The binder covered a surface built mainly from strands near the two ends of the target, an L,D-TPase catalytic domain-containing protein from an unclassified Dietzia. One binder strand paired with both of those segments and set side chains against a hydrophobic patch, while two binder helices covered the neighbouring surface. All structures and binding effects described here were computed, and none was measured.

The target sequence, which may be a single domain of the protein: MDGKRAWMVDAGRVTYGPVPVTTGKPGYETTRGTHHVLRHVRHDHSRLFDSPMPYSTYFTVGGMAFHQGRLDEPSHGCVHLGRHAAAHFFDHLRVGDEVVAF

The starting design, an 89-residue minibinder: QNLFPARYAGIYLPGSGKESEKEQQEKLEAVKQKVLARKIEEYLKNGGSYEEYLKVKERARKSIKSKEELKNAEESSKKIEKTFKKLLQ

Predicted starting complex, target first:
């Protein structure tokens, strides 16, 4: 684990987290800055990597999303969360909410 | 009941090396302040006022019955009001 974490925040108050995450390997880094939630897909699948992406919450047009995934290796661009955290983010983020990478 | 929805997910991406817990907390607090300031600036630009915020806050507080919800609302209000004062000076 490389110390990457995520939180849910509302009006300056942490409402969930910190939780560990993994993100993209070199060349597939999460872009720092402000993004916005675009859409949800509960039972998503990566055609490129032939793998499930449960509880996907997309926040870039290029296909970066939070989803349930392994935390013991880098991803191919998405932000992996444990099962409960991915479901929590899926259930509590709304389209238009910000995702702030810092 | 929020005047300006300030809900977001934060992703902490430490630099090339491991950062201390203190550094992580400092960066998180800076992001919290930046996001909140942006939302309040937008509220003010759209014709909002501190007086209107206080009225809406008081109405929302009257409907809160849980001690935990009230404590959380007060914590958020303190942060919001501190930011208002900074932006209005």
């Amino acid at each position: 684990m490389d110390g990457k974490r995520a939180w849910m925040v509302d009006a300056g108050r942490v409402t969930y987290g910190p939780v560990p995450v993994t993100t993209g390997k070199p060349g597939y880094e999460t872009t720092r800055g402000t993004h916005h939630v675009l859409r949800h897909v509960r039972h998503d699948h990566s055609r490129l990597f032939d793998s499930p992406m449960p509880y996907s919450t997309y926040f870039t047009v290029g296909g970066m999303a939070f989803h349930q995934g392994r935390l013991d290796e880098p991803s191919h661009g998405c932000v992996h969360l444990g099962r409960h955290a991915a479901a929590h983010f899926f259930d509590h983020l709304r389209v238009g909410d910000e995702v702030v990478a810092f | 009941q929020n005047l300006f929805p300030a809900r977001y997910a934060g992703i902490y991406l430490p630099g090339s090396g491991k950062e201390s817990e203190k550094e992580q907390q400092e960066k998180l607090e800076a992001v919290k302040q930046k996001v909140l300031a942006r939302k309040i600036e937008e509220y003010l630009k759209n014709g909002g006022s501190y007086e209107e915020y206080l009225k809406v806050k008081e109405r929302a507080r009257k409907s809160i019955k849980s001690k935990e919800e009230l404590k959380n609302a007060e914590e958020s209000s303190k942060k919001i009001e501190k930011t208002f004062k900074k932006l209005l000076q």

Each mutant was made from, and compared with, the best design so far, which I call the incumbent.

A6V with R7K left the binder's predicted hold on the target as it was. Valine kept the alanine's backbone hydrogen bond and packing with target A11. At the start of the binder strand, lysine still touched target M8 and bonded to the H92 backbone. It lost the salt bridge to target D97 but also the like-charge encounter with R94, and these may have cancelled. The starting design stayed.

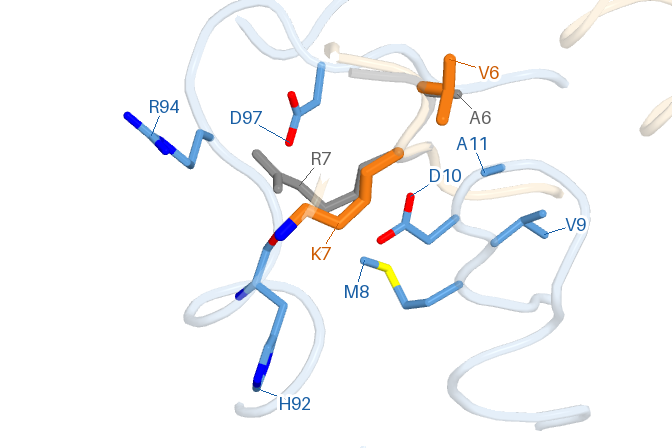
R7K and A6V near target M8, A11, H92 and D97, with old side chains gray, new ones orange and target residues blue. Here and below, any dashes link polar atoms that lie close in one sampled model; a bond that most other predictions lack is treated as absent in the text.

With L13F and G15E, modelled binding held steady, and neither was kept. In the loop after the binder strand, phenylalanine retained the leucine's contacts and added target T23 and A101, while glutamate formed a salt bridge with target R32, which the glycine had only grazed. Binder P14, however, came away from target G3 and K4, perhaps offsetting those additions.

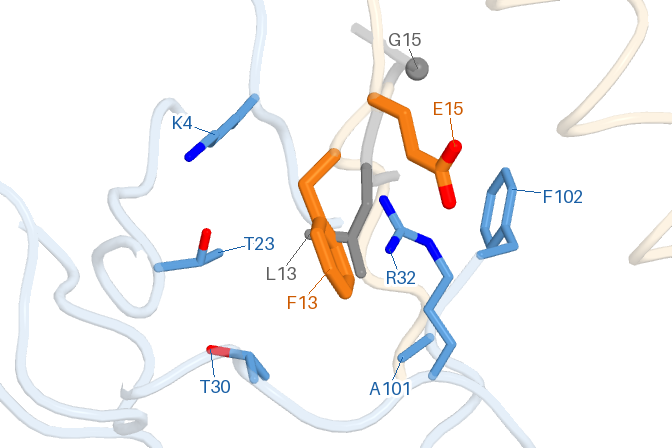
L13F and G15E beside target K4, T23, T30, R32 and A101.

G10W with Y12F brought a large loss of predicted affinity. Binder G10 had paired with the backbone of target W7, and binder Y12 had paired with target R5 while lying against R5, W7 and F102. The mutant could not be placed reliably, so there were no new contacts to read. I suspect tryptophan was too bulky for the middle of the strand, though the missing tyrosine hydroxyl may also have mattered.

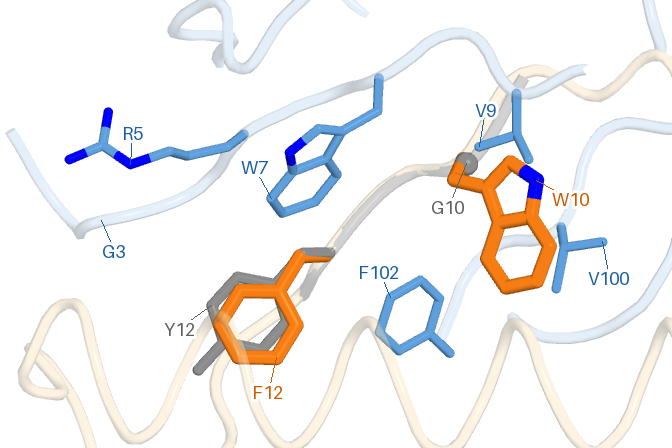
G10W and Y12F with target R5, W7, V9, V100 and F102.

V31A with K79R loosened the computed hold. In the binder's first helix, valine had reached target V100 and F102, whereas alanine reached only F102. In the third helix, arginine rested on target G12 just as lysine had. The lost hydrophobic contact therefore seemed the likelier cause.

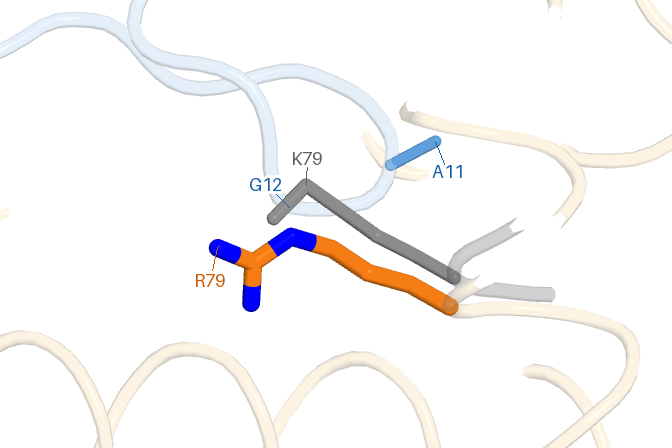
K79R next to target A11 and G12.

Under R7K and L13P, predicted binding deteriorated sharply. Lysine kept the salt bridge to target D97 this time. Proline, though, merely touched target F102, giving up the leucine's packing on K4, T30 and R32 and its backbone bonds to R32 and F102. Proline has no amide hydrogen to donate, and since R7K had been tolerated earlier, it was probably the culprit.

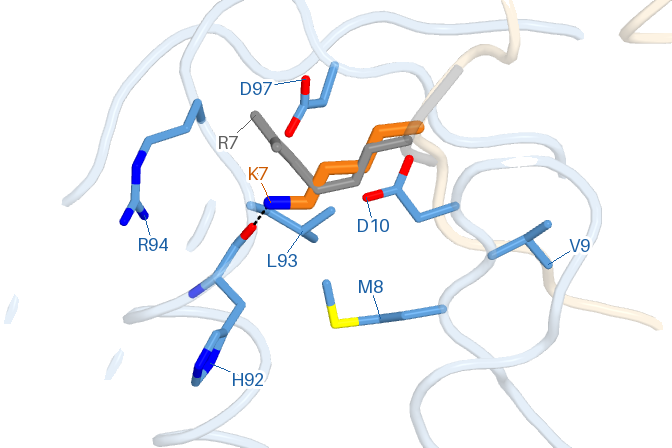
R7K among target M8, D10, H92, R94 and D97.

The mutant carrying I11L and V31F showed a large drop in computed affinity. Leucine preserved the strand's backbone pairing but exchanged target F66 and V99 for V79, and phenylalanine met the same target residues as valine, V100 and F102. Binder A6, L13 and Q24 each lost an interaction too, suggesting that the new shapes disturbed the seating of the binder despite remaining hydrophobic.

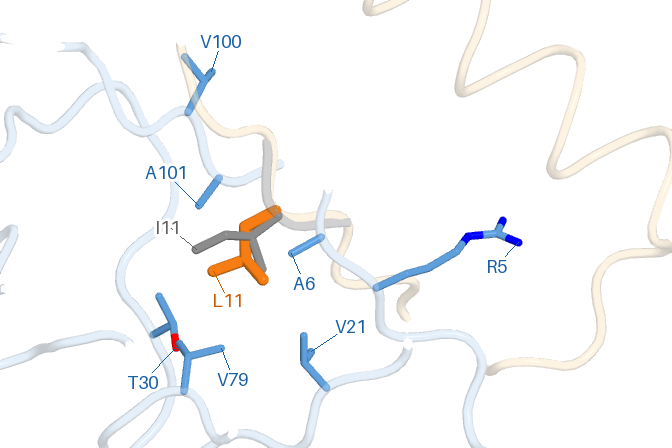
I11L surrounded by target A6, V21, V79, V100 and A101.

I11F with L28I left the modelled grip far looser. Binder I11 had fitted against target F66, V99 and A101, and binder L28, in the first helix, against target W7 and F102. No trustworthy arrangement emerged for the mutant. Taken with the previous result, this hinted that position 11 needed the shape of isoleucine, although neither replacement was made alone.

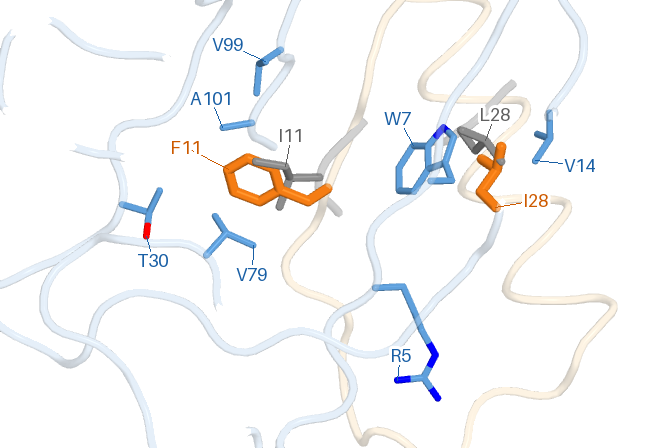
I11F and L28I with target W7, V79, V99 and A101.

With A9I and K32L, binding was predicted to weaken. The alanine's methyl group had pointed from the binder strand at target F66, F89 and L93; isoleucine added target M8, but binder R7 lost its own contact there, as if crowded out. In the first helix, leucine traded the lysine's hydrogen bond and packing at target G12 for contact with V9. Either substitution could have been costly.

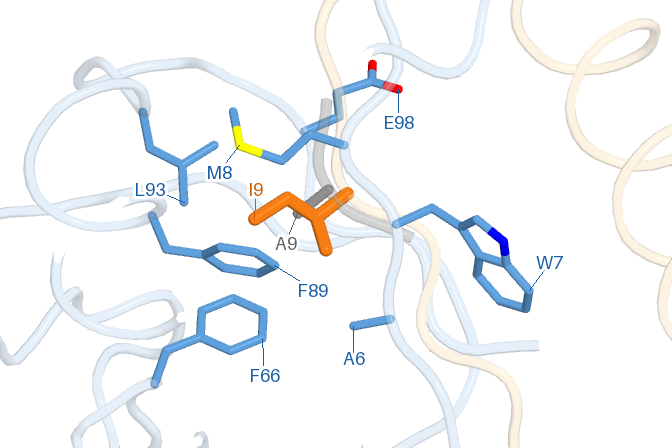
A9I facing target M8, F66, F89 and L93.

A9F with Q24N gave a loss of predicted affinity. Phenylalanine lay against target M8 and L93 and no longer met F66 or F89, which suggested that the ring could not enter the space the methyl had occupied. Asparagine, a carbon shorter than glutamine, lost the first helix's contact from position 24 to target W7.

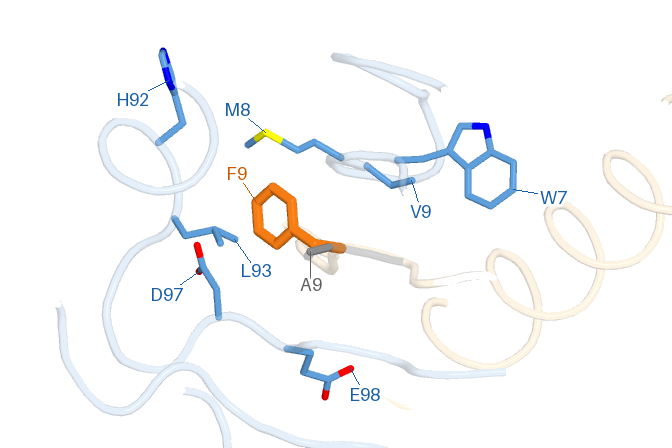
A9F near target M8, H92, L93 and D97.

R7I with R38N slackened the expected hold. Isoleucine touched target D10 and D97 but could make none of the arginine's polar interactions. Asparagine abandoned the salt bridge from the first helix to target E98, and neighbouring binder K39 lost its bridge as well. As the bridge to target D97 had already looked dispensable, I would lean towards the uncompensated E98 as the explanation.

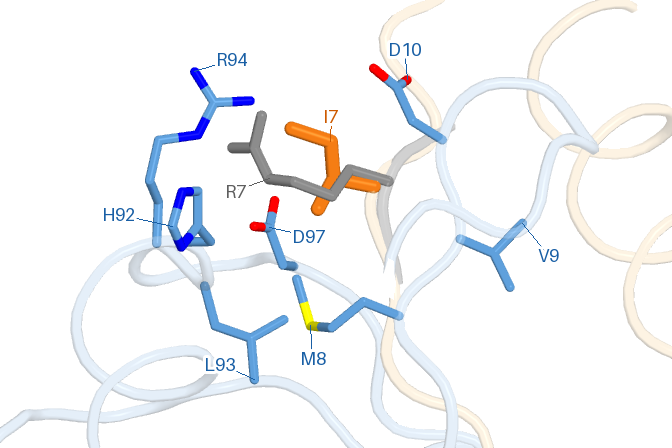
R7I beside target M8, D10, H92 and D97.

With G10A and G15E, predicted binding improved, and this mutant became the incumbent. Alanine kept the backbone bond to target W7 without making new contacts, but it may have steadied the strand, being less flexible than glycine. Glutamate again paired its charge with target R32. That bridge had brought no net benefit alongside L13F, so the credit could not be assigned to either substitution alone.

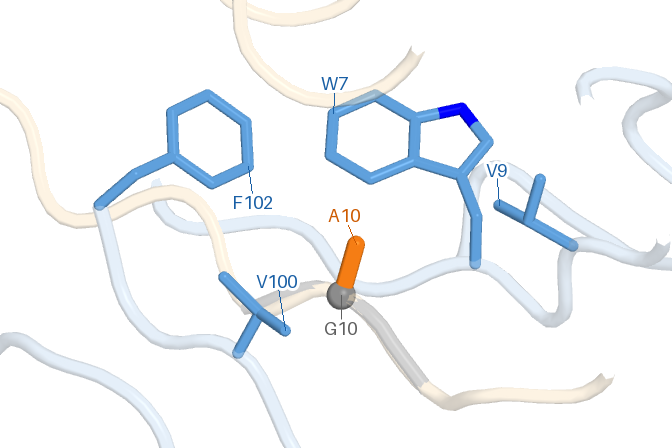
G10A among target W7, V9, V100 and F102.

A10D with Y12D caused a steep fall in modelled affinity. The strand's backbone bonds to target W7 and R5 disappeared, along with the tyrosine's packing on target R5, W7 and F102, and both aspartates only skimmed the surface. Aspartate is a poor strand former and is costly to bury, so it plausibly suited neither the backbone pairing nor these largely nonpolar surroundings.

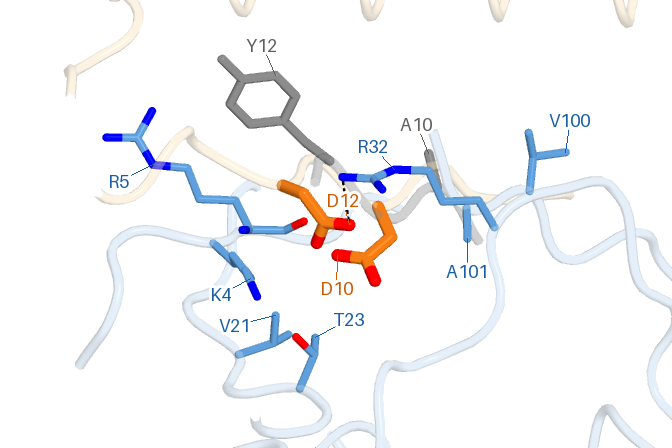
A10D and Y12D, with the old binder laid onto the new pose, near target K4, R5, V100 and A101.

A9V with A10M left the computed hold looser than the incumbent's. Valine still met target F66, F89 and L93, though not V99, which alanine touched in the incumbent. Methionine added packing on target W7, V9 and F102, but binder Y8, L28 and Y12 lost packing on target V100, F102 and R5, respectively. The extra bulk seemed to displace its neighbours.

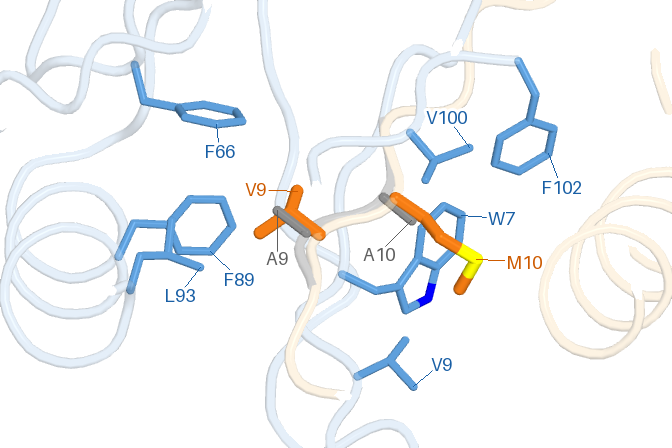
A9V and A10M with target W7, V9, F66, F89, L93 and F102.

For R7H with Q24R, predicted binding stayed about level, and the incumbent stood. Histidine kept the contacts with target M8 and H92 while shedding both the attraction to D97 and the repulsion from R94. The new arginine still lay on target W7 and also reached R5, where the added packing came with a like charge and binder Y12 lost its own packing.

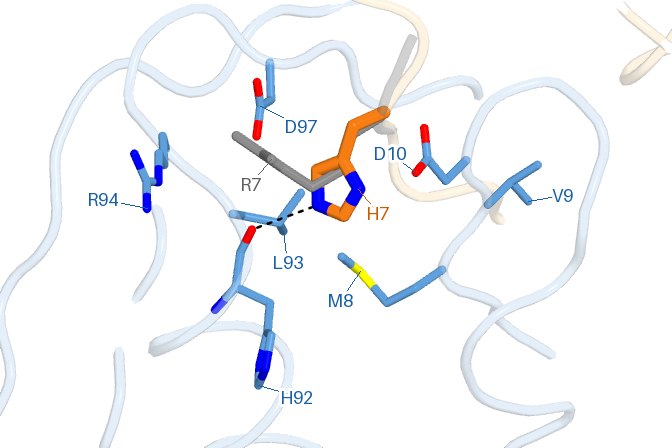
R7H near target M8, H92, R94 and D97.

A9I with L13D lowered the expected affinity. Isoleucine again added target M8 to the alanine's contacts. Aspartate kept the loop's backbone bonds and gained a salt bridge to target K4 and a hydrogen bond to T23, but surrendered the leucine's packing on T30 and R32. Since A9I had already appeared in a weaker mutant, the aspartate's own effect remained uncertain.

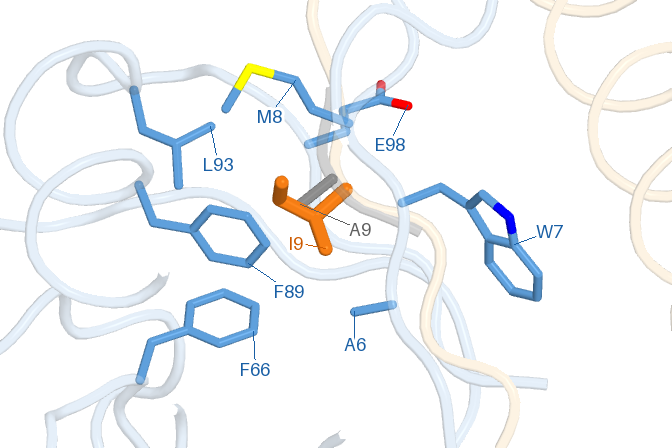
A9I alongside target M8, F66, F89, L93 and E98.

R7K with A60Y left the modelled grip essentially unchanged, and neither was carried forward. Lysine once more kept the contacts with target M8 and H92 and dropped those with R94 and D97. Position 60, in the binder's second helix, made no lasting contact with the target as either alanine or tyrosine.

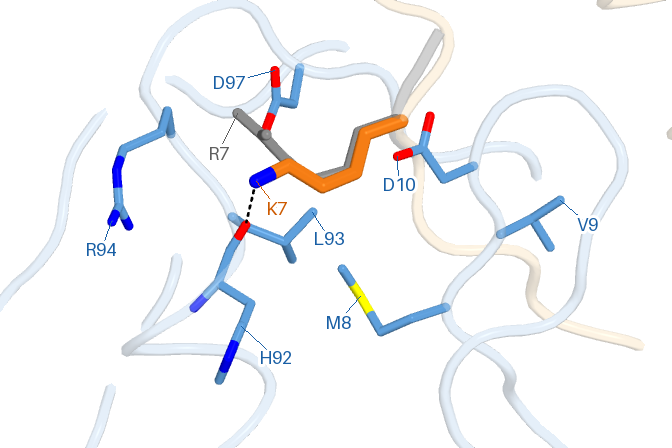
R7K next to target M8, H92, R94 and D97.

With E15D and K32W, computed binding deteriorated. The shorter acid still bridged to target R32. Tryptophan spread over target A11 and G12 but lost the lysine's hydrogen bond to the G12 backbone, and binder Y8 came off target V100. The ring may have fitted this turn poorly, although the contacts did not settle the matter.

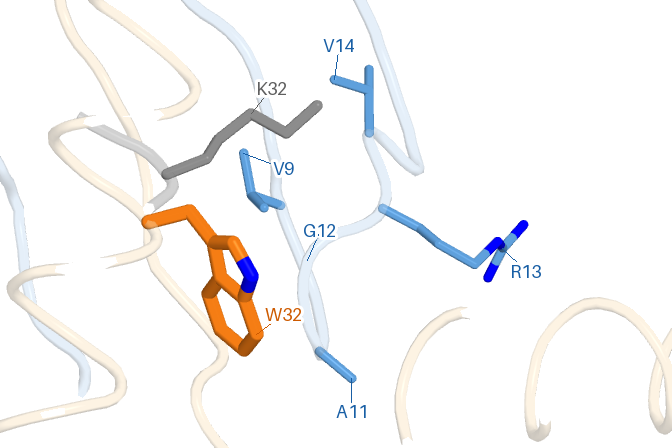
K32W by target V9, A11, G12 and R13.

R7K with K32I produced a gain in predicted affinity and became the incumbent. Lysine lay against target M8 and D10 without the arginine's polar bonds. Isoleucine gave up the hydrogen bond to target G12 but packed on both V9 and G12, while binder L36 gained contact with target G12 and binder S76 bonded to the backbone of target A11. R7K had featured in neutral mutants, so closer packing around isoleucine was the likelier source, though K32I was never tried alone.

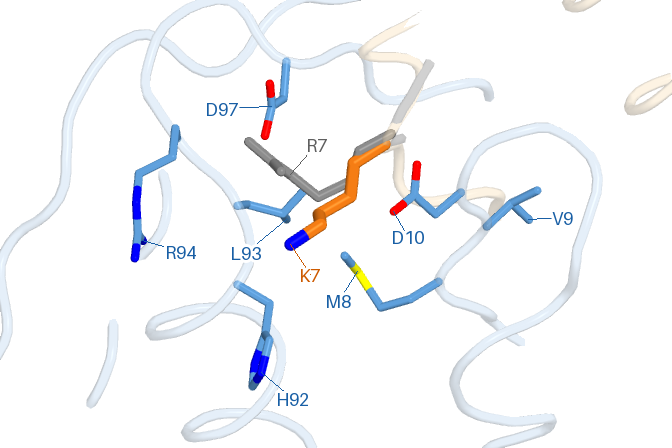
R7K with target M8, V9, D10, H92 and D97.

A9R with L36F made the predicted hold much looser. Arginine left target F66 and F89 for a salt bridge with D97 and a bond to the H92 backbone, came near the like charge of target R94, and lost the backbone pairing with V100. In the first helix, phenylalanine added target A11 to the leucine's contact with G12. Binder K7, Y8 and Y12 all lost packing, consistent with a long, charged residue unseating the strand.

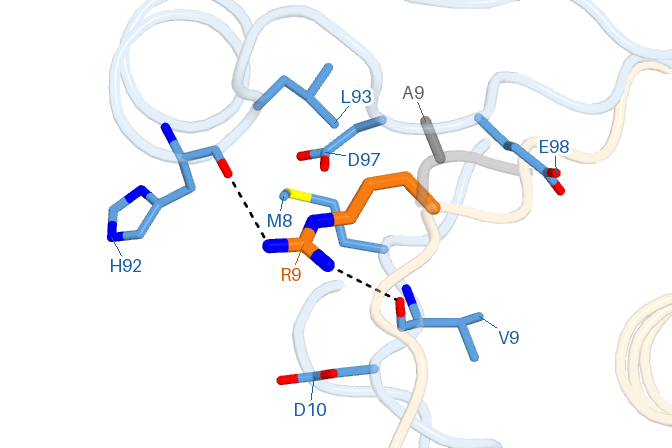
A9R near target M8, H92, L93, D97 and E98.

The best design overall carried R7K, G10A, G15E and K32I. It was predicted to bind better than the starting design, and its interface was modelled with confidence.

Its sequence: QNLFPAKYAAIYLPESGKESEKEQQEKLEAVIQKVLARKIEEYLKNGGSYEEYLKVKERARKSIKSKEELKNAEESSKKIEKTFKKLLQ

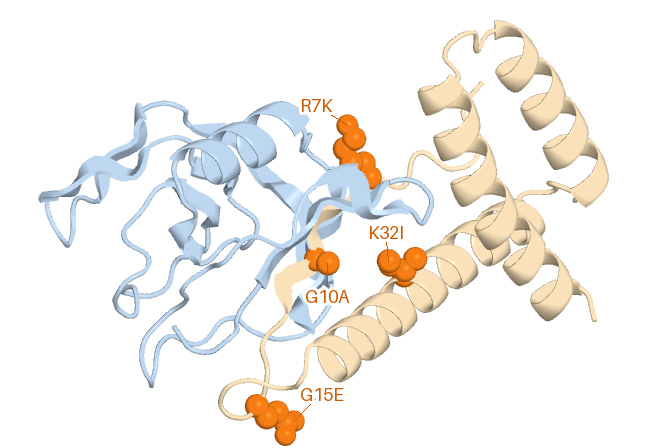
The whole final complex, with the target pale blue, the binder pale orange and the side chains that differ from the start as orange spheres.

What the predictions favored on this target was, above all, a binder strand from positions 7 to 12 with its backbone paired on both sides. Positions 9 and 10 did best as alanine, the first facing target F66, F89 and L93 and the second paired with W7; every mutant with something larger at either fared worse. Isoleucine was preferred at binder position 11, with tyrosines retained at 8 and 12, and position 13 suited a hydrophobic residue able to keep its backbone bonds. Position 7 was more forgiving, accepting arginine, lysine or histidine.

Around the strand, the predictions favored moderately sized hydrophobic side chains at binder positions 28, 31 and 32, and basic ones at 38 and 39 opposite target E98. Glutamate at binder position 15 was compatible, although its bridge to target R32 was not among the final model's contacts. Because substitutions came in pairs, these preferences remain inferences. The things to avoid were bulk or charge at binder positions 9 and 10, a reshaped side chain at 11, aspartate at 12 and proline at 13.